# Substitutions in a nanobody against an RQC domain protein

The target was an RQC domain protein from Bacillota: MSRRVNRIPVVLDTGNVKELFPEDIKMILRAADMCIMKAARNMLAKILKGSKDKKVLELKLDECPAYGYYHNMKLADIMHYIDWMIDEDYLRIEYEGRLPLLVFSDEGWAIEKETFAQELYQQFCLDVKENNPRVIHKLIKVNRKVILRILDIIEEEGNKEFIPCLEAYKKIETKRIGRRIIEVEKTIKDKV

The starting binder was a 124-residue nanobody: QVQLVESGGGSVQAGGSLRLSCAASGSISSIEYMAWFRQAPGKGREGVAVIGSSSYYADAVKGRFTISQDNAKNTLYLQMNSLKPEDTAMYYCAAALSKLSPDRLFRSHRYLYWGQGTQVTVSS

Folding the sequences together gives this model.
Amino acid sequence: MSRRVNRIPVVLDTGNVKELFPEDIKMILRAADMCIMKAARNMLAKILKGSKDKKVLELKLDECPAYGYYHNMKLADIMHYIDWMIDEDYLRIEYEGRLPLLVFSDEGWAIEKETFAQELYQQFCLDVKENNPRVIHKLIKVNRKVILRILDIIEEEGNKEFIPCLEAYKKIETKRIGRRIIEVEKTIKDKV
Amino acid sequence: QVQLVESGGGSVQAGGSLRLSCAASGSISSIEYMAWFRQAPGKGREGVAVIGSSSYYADAVKGRFTISQDNAKNTLYLQMNSLKPEDTAMYYCAAALSKLSPDRLFRSHRYLYWGQGTQVTVSS
């Protein structure tokens, strides 16, 4: 039997939103990363509102750095911002069955990948000063494209404090990431 | 993080020239486009020139302004010739992280890193 389903319609309403500031775009995308292929716009609005909704707390979405970024706004106005993000192609809707779920556009992902990579790089800069093996445990849980971006940042910044971490990490990585680690180590060891 | 620092602004008589510079530092490998925007008092921020694989210009500056970059020094330039009083504005360097369709190149919200600006004043 064919699985034809009635899709829940999505009608965008940007209200009076003309343009958002770059920081708003980054923070909405940072929260949206928690929702990709998992939830619709309403959950994203609740995260940004800082909602104490049971589902938000059960899924630990209150741990998102963007949680409550718009705590002083009405949910309806937050939805206008989210719809503006979709209208401007930072976010898109893809259906899973009848459900309209959030996904990144290419531009939205490029922004969030950079935002998250920079966030983790800064956290890891503190951890590597202690030669803390926690860095590797955190790295293995991260999206592989974000890991590659973190390695690029380490290379560009030339932070030699990462060398012990990179030596340990390359022992458990063999494919593209493993090769990238070797290149990054060589580059930063050669820097003055 | 990406830091952008503009320099080269100043006062000049109409018909004169200035060259603006923007030094980019930090984690710059993610940048797809660099751009100059400007904002006159009481007006919105407007795009002036964009550089990626090609260069693009606002109609008001075509033939007078040239955008360029020196990748070895991570520096963006704007050569401004035949300056007019209408060119008086705060000039900003900006960077975008993704490829943009042509209709979005001059949309300021597409640029997520910004310098603090450098003032250009053209007297008649």

The site was mostly helical and rich in acidic residues. The binder's CDR1 lay against target Q118, R149, I153, E156 and E157. Its CDR3 reached target E19, E88, E107 and E114, along with the nonpolar surfaces of P22, I25, W84, Y90 and I111.

Every structure and binding effect described here was computed rather than measured. Numbering runs sequentially along each chain, not by an antibody scheme. Each candidate was built on, and compared with, the best design so far, called the baseline.

## R107K

R107K, in CDR3, made the modelled interaction stronger and became the baseline. The arginine had formed a salt bridge with target E88, whereas the lysine held no steady contact. Elsewhere, the backbone of binder Q1 gained a hydrogen bond to target E157, and binder Y113 gained one to E114. The benefit may therefore have come from a subtle resettling of the binder.

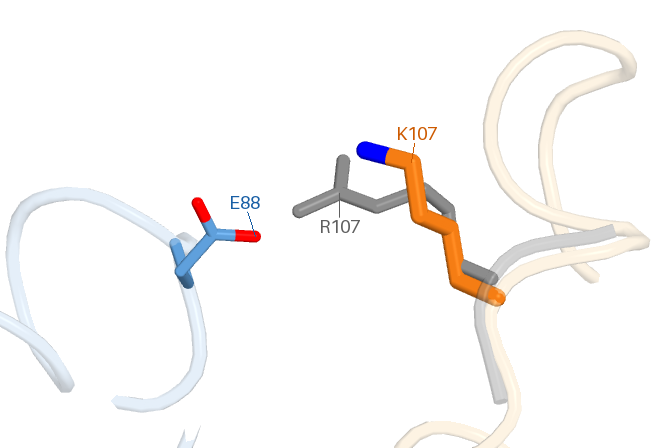
R107K beside target E88, with the old side chain in gray, the new one in orange and target residues in blue. The close-ups each come from a single predicted structure, whose polar contacts are dashed; the text counts only contacts that most of the models share.

## Y111D

With Y111D in CDR3, the modelled interaction became much weaker. The tyrosine had only grazed target P22, yet the aspartate found no lasting partner and the binder adopted a different pose. So small a lost contact hardly explains this. The ring may have supported the loop's shape, or the added negative charge may have suited the acidic site poorly.

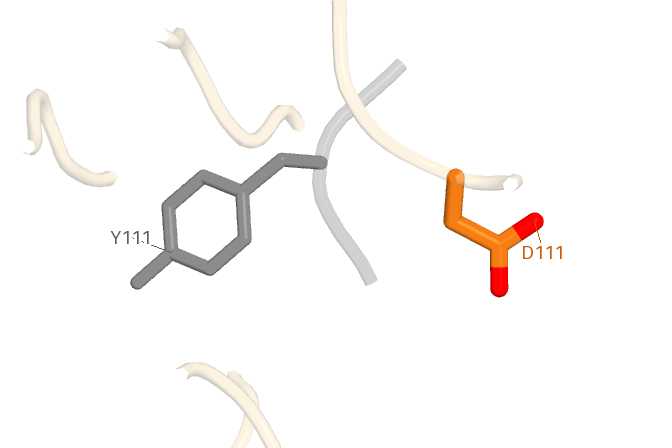
Y111D, with the old binder laid onto the new pose and no target residue close enough to draw.

## R110Y

R110Y weakened the modelled interaction greatly. This CDR3 arginine had formed salt bridges with target E88 and E107, hydrogen-bonded to the E88 backbone and packed against Y90. With tyrosine, no reliable binding pose emerged. An aromatic ring offers packing surface but no positive charge, which these glutamates probably required.

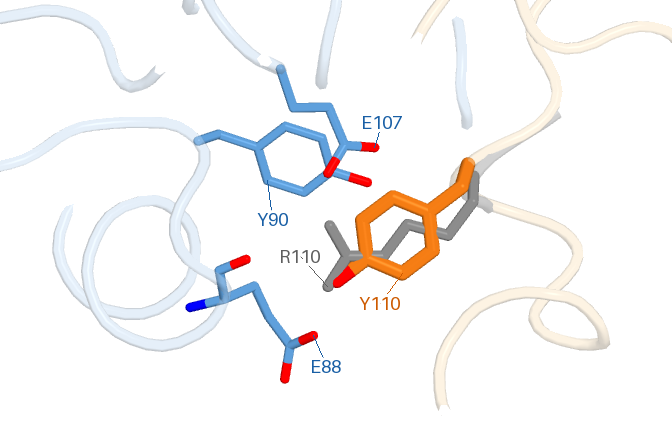
R110Y laid onto the baseline's pose, with target E88, Y90 and E107.

## S27T/S30A

The CDR1 pair S27T/S30A strengthened the modelled interaction and was carried forward. T27 kept the serine's hydrogen bond to target Q118 and its packing on I153, and also packed against E156 and E157. Threonine retains a hydroxyl while adding a methyl group, which plausibly improved the fit. At position 30, a hydrogen bond to target E114 gave way to simple packing.

Binder R104 also gained a salt bridge with target D89, while the recently acquired Q1 and Y113 hydrogen bonds disappeared. Neither substitution was tested alone, so the credit belongs to the pair.

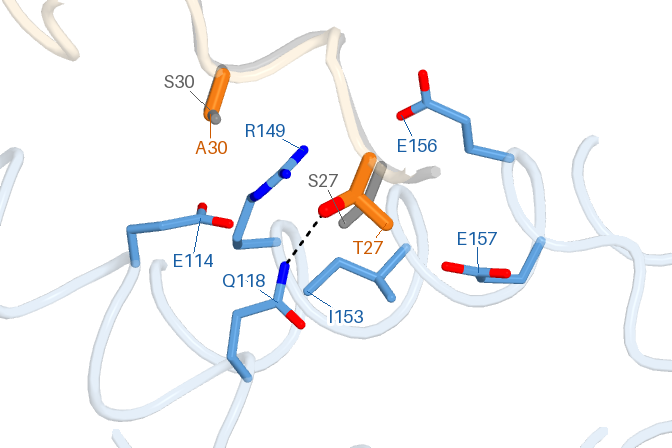
S27T/S30A with target E114, Q118, R149, I153, E156 and E157.

## R110N

The modelled interaction was far weaker with R110N. Asparagine made a hydrogen bond to target Y90 but lost the arginine's salt bridges to E88 and E107, along with its packing. Taken with the tyrosine result, this suggested that a neutral polar group was not enough, and that the position needed arginine's combination of reach and charge.

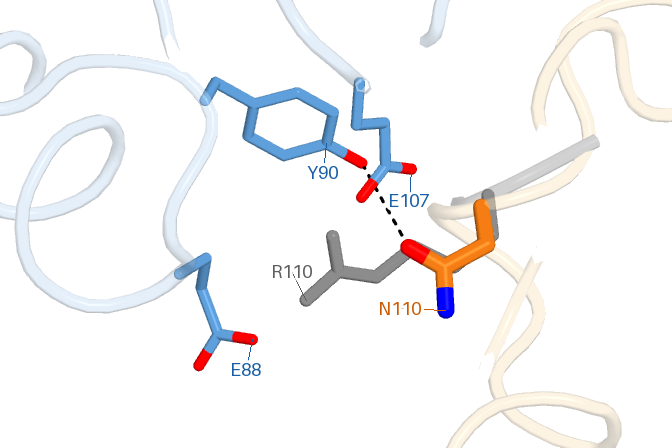
R110N with target E88, Y90 and E107.

## S108P

S108P, in CDR3, left the modelled interaction essentially unchanged, and the baseline stood. The serine had hydrogen-bonded to target E19, which the proline merely brushed. That bond apparently contributed little, and the loop seemed to accommodate proline's restricted backbone.

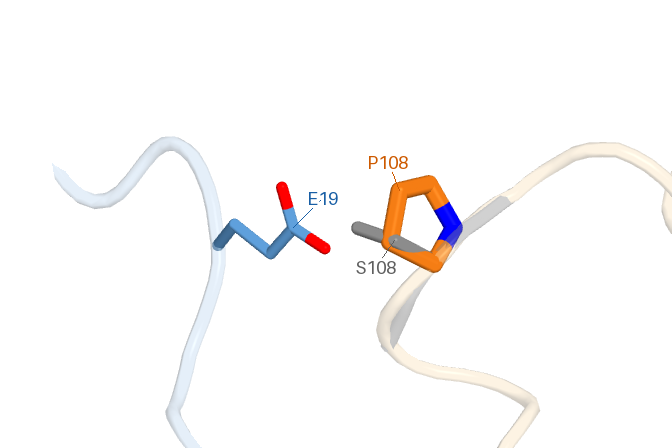
S108P beside target E19.

## R104V

R104V made no appreciable difference to the modelled interaction and was not kept. The CDR3 arginine had formed salt bridges with target D89 and E107, while valine made no persistent contact. Binder K107, however, picked up a salt bridge with target E88, which may have compensated. Although R104 and R110 both paired with acidic residues, they were not equally important.

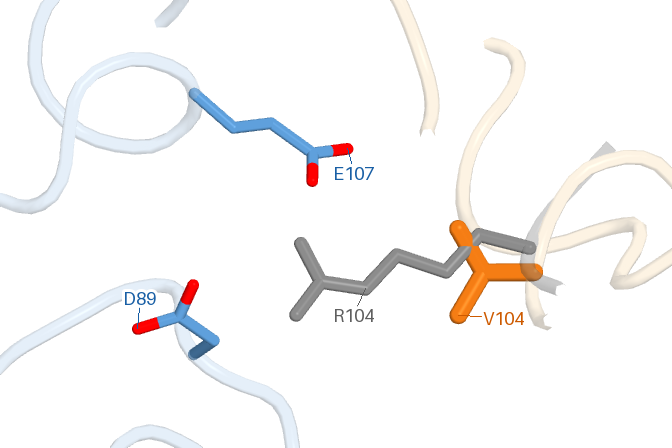
R104V with target D89 and E107.

## L112I

A stronger modelled interaction came with L112I, in CDR3, which joined the baseline. Leucine had packed against target P22, K26 and I111, whereas isoleucine kept only I111. Nearby, binder L97 gained packing on I111, and binder H109 exchanged its hydrogen bond to target E88 for packing there and a further hydrogen bond to Y90. Isoleucine branches closer to the backbone, and that shape may have let its neighbours settle more snugly.

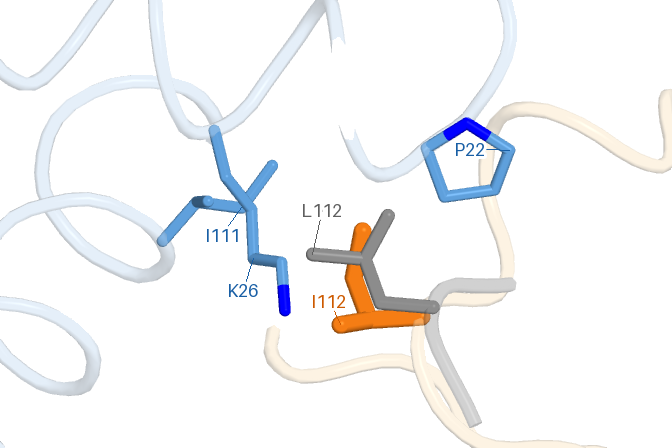
L112I with target P22, K26 and I111.

## Y111S

Y111S left the modelled interaction much weaker. The tyrosine's contact with target P22 had been marginal, yet the serine candidate had no dependable pose. Because serine is neutral, charge alone could not explain both results at this position. More likely the large ring helped organize CDR3, though the interface contacts could not establish that.

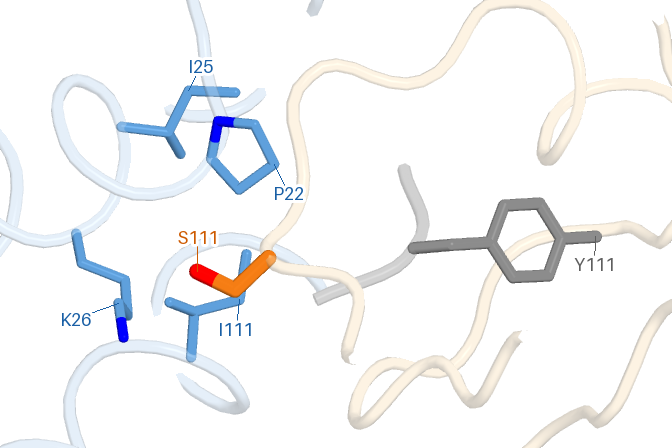
Y111S laid onto the baseline's pose, with target P22, I25, K26 and I111.

## A30Y

With A30Y, the modelled interaction weakened sharply. Alanine had rested against target E114, while tyrosine instead packed on R149 and hydrogen-bonded to D152. In CDR3, L97 lost its packing on target I111, and H109 lost its E88 packing and its added bond to Y90. Accommodating the bulky ring probably shifted the binder at a cost that its new contacts could not repay.

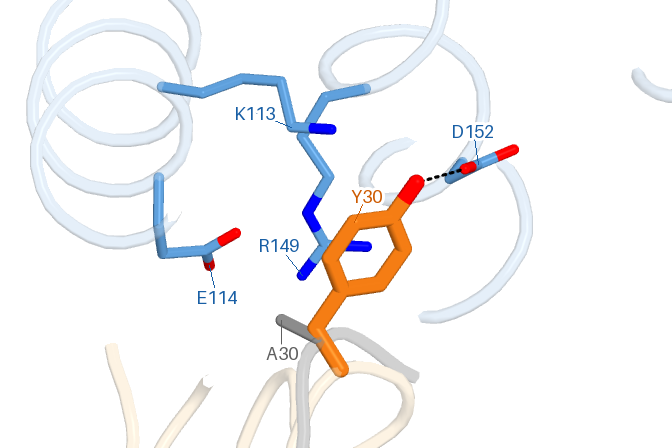
A30Y with target K113, E114, R149 and D152.

## S108N

The modelled interaction stayed about level with S108N, so serine remained. Like proline, asparagine only skimmed target E19 in place of the serine's hydrogen bond, and binder R110 also lost its packing on target E107. The result reinforced the view that position 108 was tolerant.

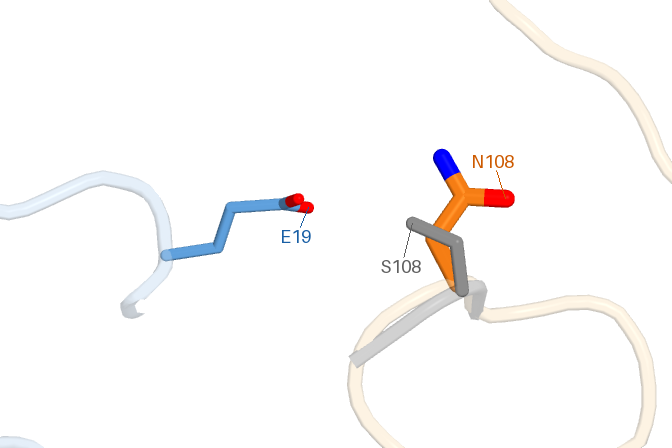
S108N beside target E19.

## S29T/H109N

S29T/H109N gave a weaker modelled interaction. In CDR1, T29 preserved the serine's hydrogen bonds to target R149 and E156 and added packing on E156. In CDR3, the histidine had nestled among target E19, I25, W84, E88 and Y90. Asparagine made hydrogen bonds there and still packed on E19 and W84, but no longer on I25, E88 or Y90. Losing the ring's broad surface seemed the likelier cause, although the substitutions were not separated.

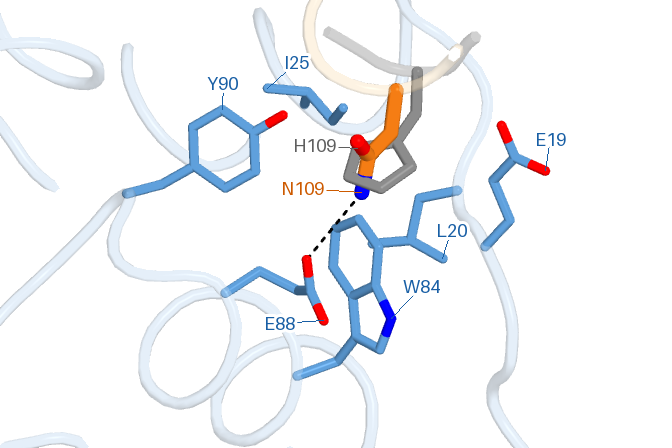
H109N with target E19, L20, I25, W84, E88 and Y90.

## S98D

S98D, in CDR3, made the modelled interaction weaker. Serine had packed against target E107, whereas aspartate made only glancing contact with A110. Binder K99 gained packing on target D106 and E107, and R110 a hydrogen bond to Y90, but R104 lost its salt bridge to E107 and H109 its packing on E88. Repulsion between the new carboxylate and E107 plausibly drove this rearrangement.

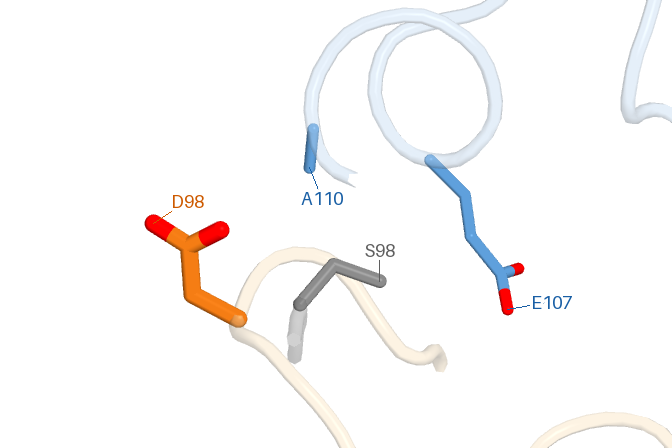
S98D with target E107 and A110.

## T27S/A30R

The modelled interaction was much weaker with T27S/A30R. The restored serine kept most of the threonine's contacts but lost packing on target E157. R30 packed against target R149 instead of E114, bringing like charges together. Binder Y113 regained its hydrogen bond to E114, while L97 lost contact with target I111, as it had with A30Y. That parallel pointed to bulk at position 30, though the reversion at 27 may have contributed.

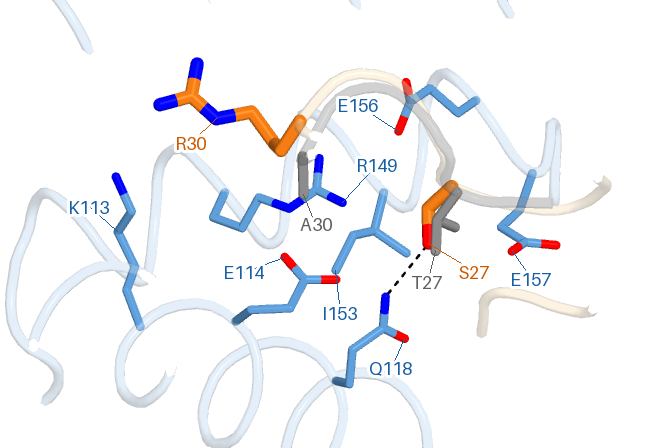
T27S/A30R with target K113, E114, Q118, R149, I153, E156 and E157.

## L97Y

L97Y, in CDR3, produced a far weaker modelled interaction. Leucine had packed against both target I111 and E114, and tyrosine retained only E114. The longer, flat side chain probably could not fit against this helix as the compact aliphatic one had.

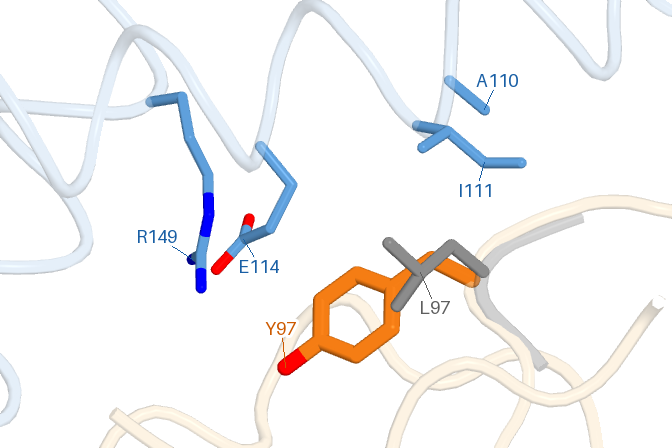
L97Y with target A110, I111, E114 and R149.

## The resulting design

The best design carried S27T/S30A/R107K/L112I: QVQLVESGGGSVQAGGSLRLSCAASGTISAIEYMAWFRQAPGKGREGVAVIGSSSYYADAVKGRFTISQDNAKNTLYLQMNSLKPEDTAMYYCAAALSKLSPDRLFKSHRYIYWGQGTQVTVSS

Its modelled interaction was much stronger than that of the starting nanobody, and its interface was predicted with confidence.

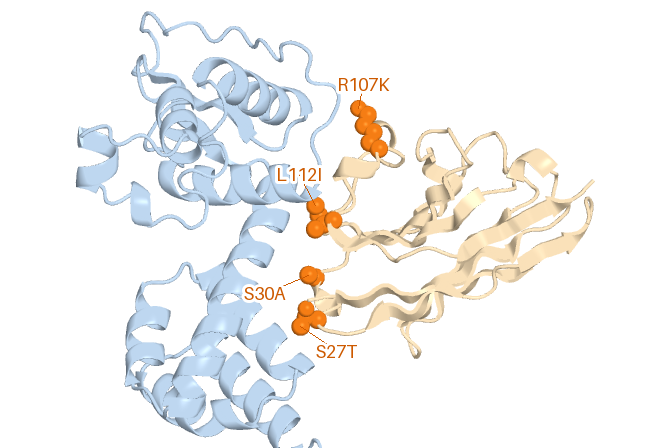
The final complex, with the target in pale blue, the binder in pale orange and side chains that differ from the start as orange spheres.

## What this target wants from a binder

In CDR3, the predictions favored arginine at 110, spanning target E88 and E107, and tyrosine at 111 despite its minimal direct contact. They also favored leucine at 97 and isoleucine at 112, both against target I111, and lysine over arginine at 107. Histidine at 109 appeared well suited to the patch around target W84 and Y90, though it was changed only as part of a pair. Positions 104 and 108 tolerated the substitutions tried.

In CDR1, the preferred arrangement was compact: T27 against target Q118 and I153, S29 hydrogen-bonding to R149 and E156, and A30 against E114.

The predictions argued against bulky side chains at 30, tyrosine at 97, an acidic residue at 98 beside target E107, and removing either the charge at 110 or the ring at 111. Throughout, conservative changes in shape fared better than large changes in size.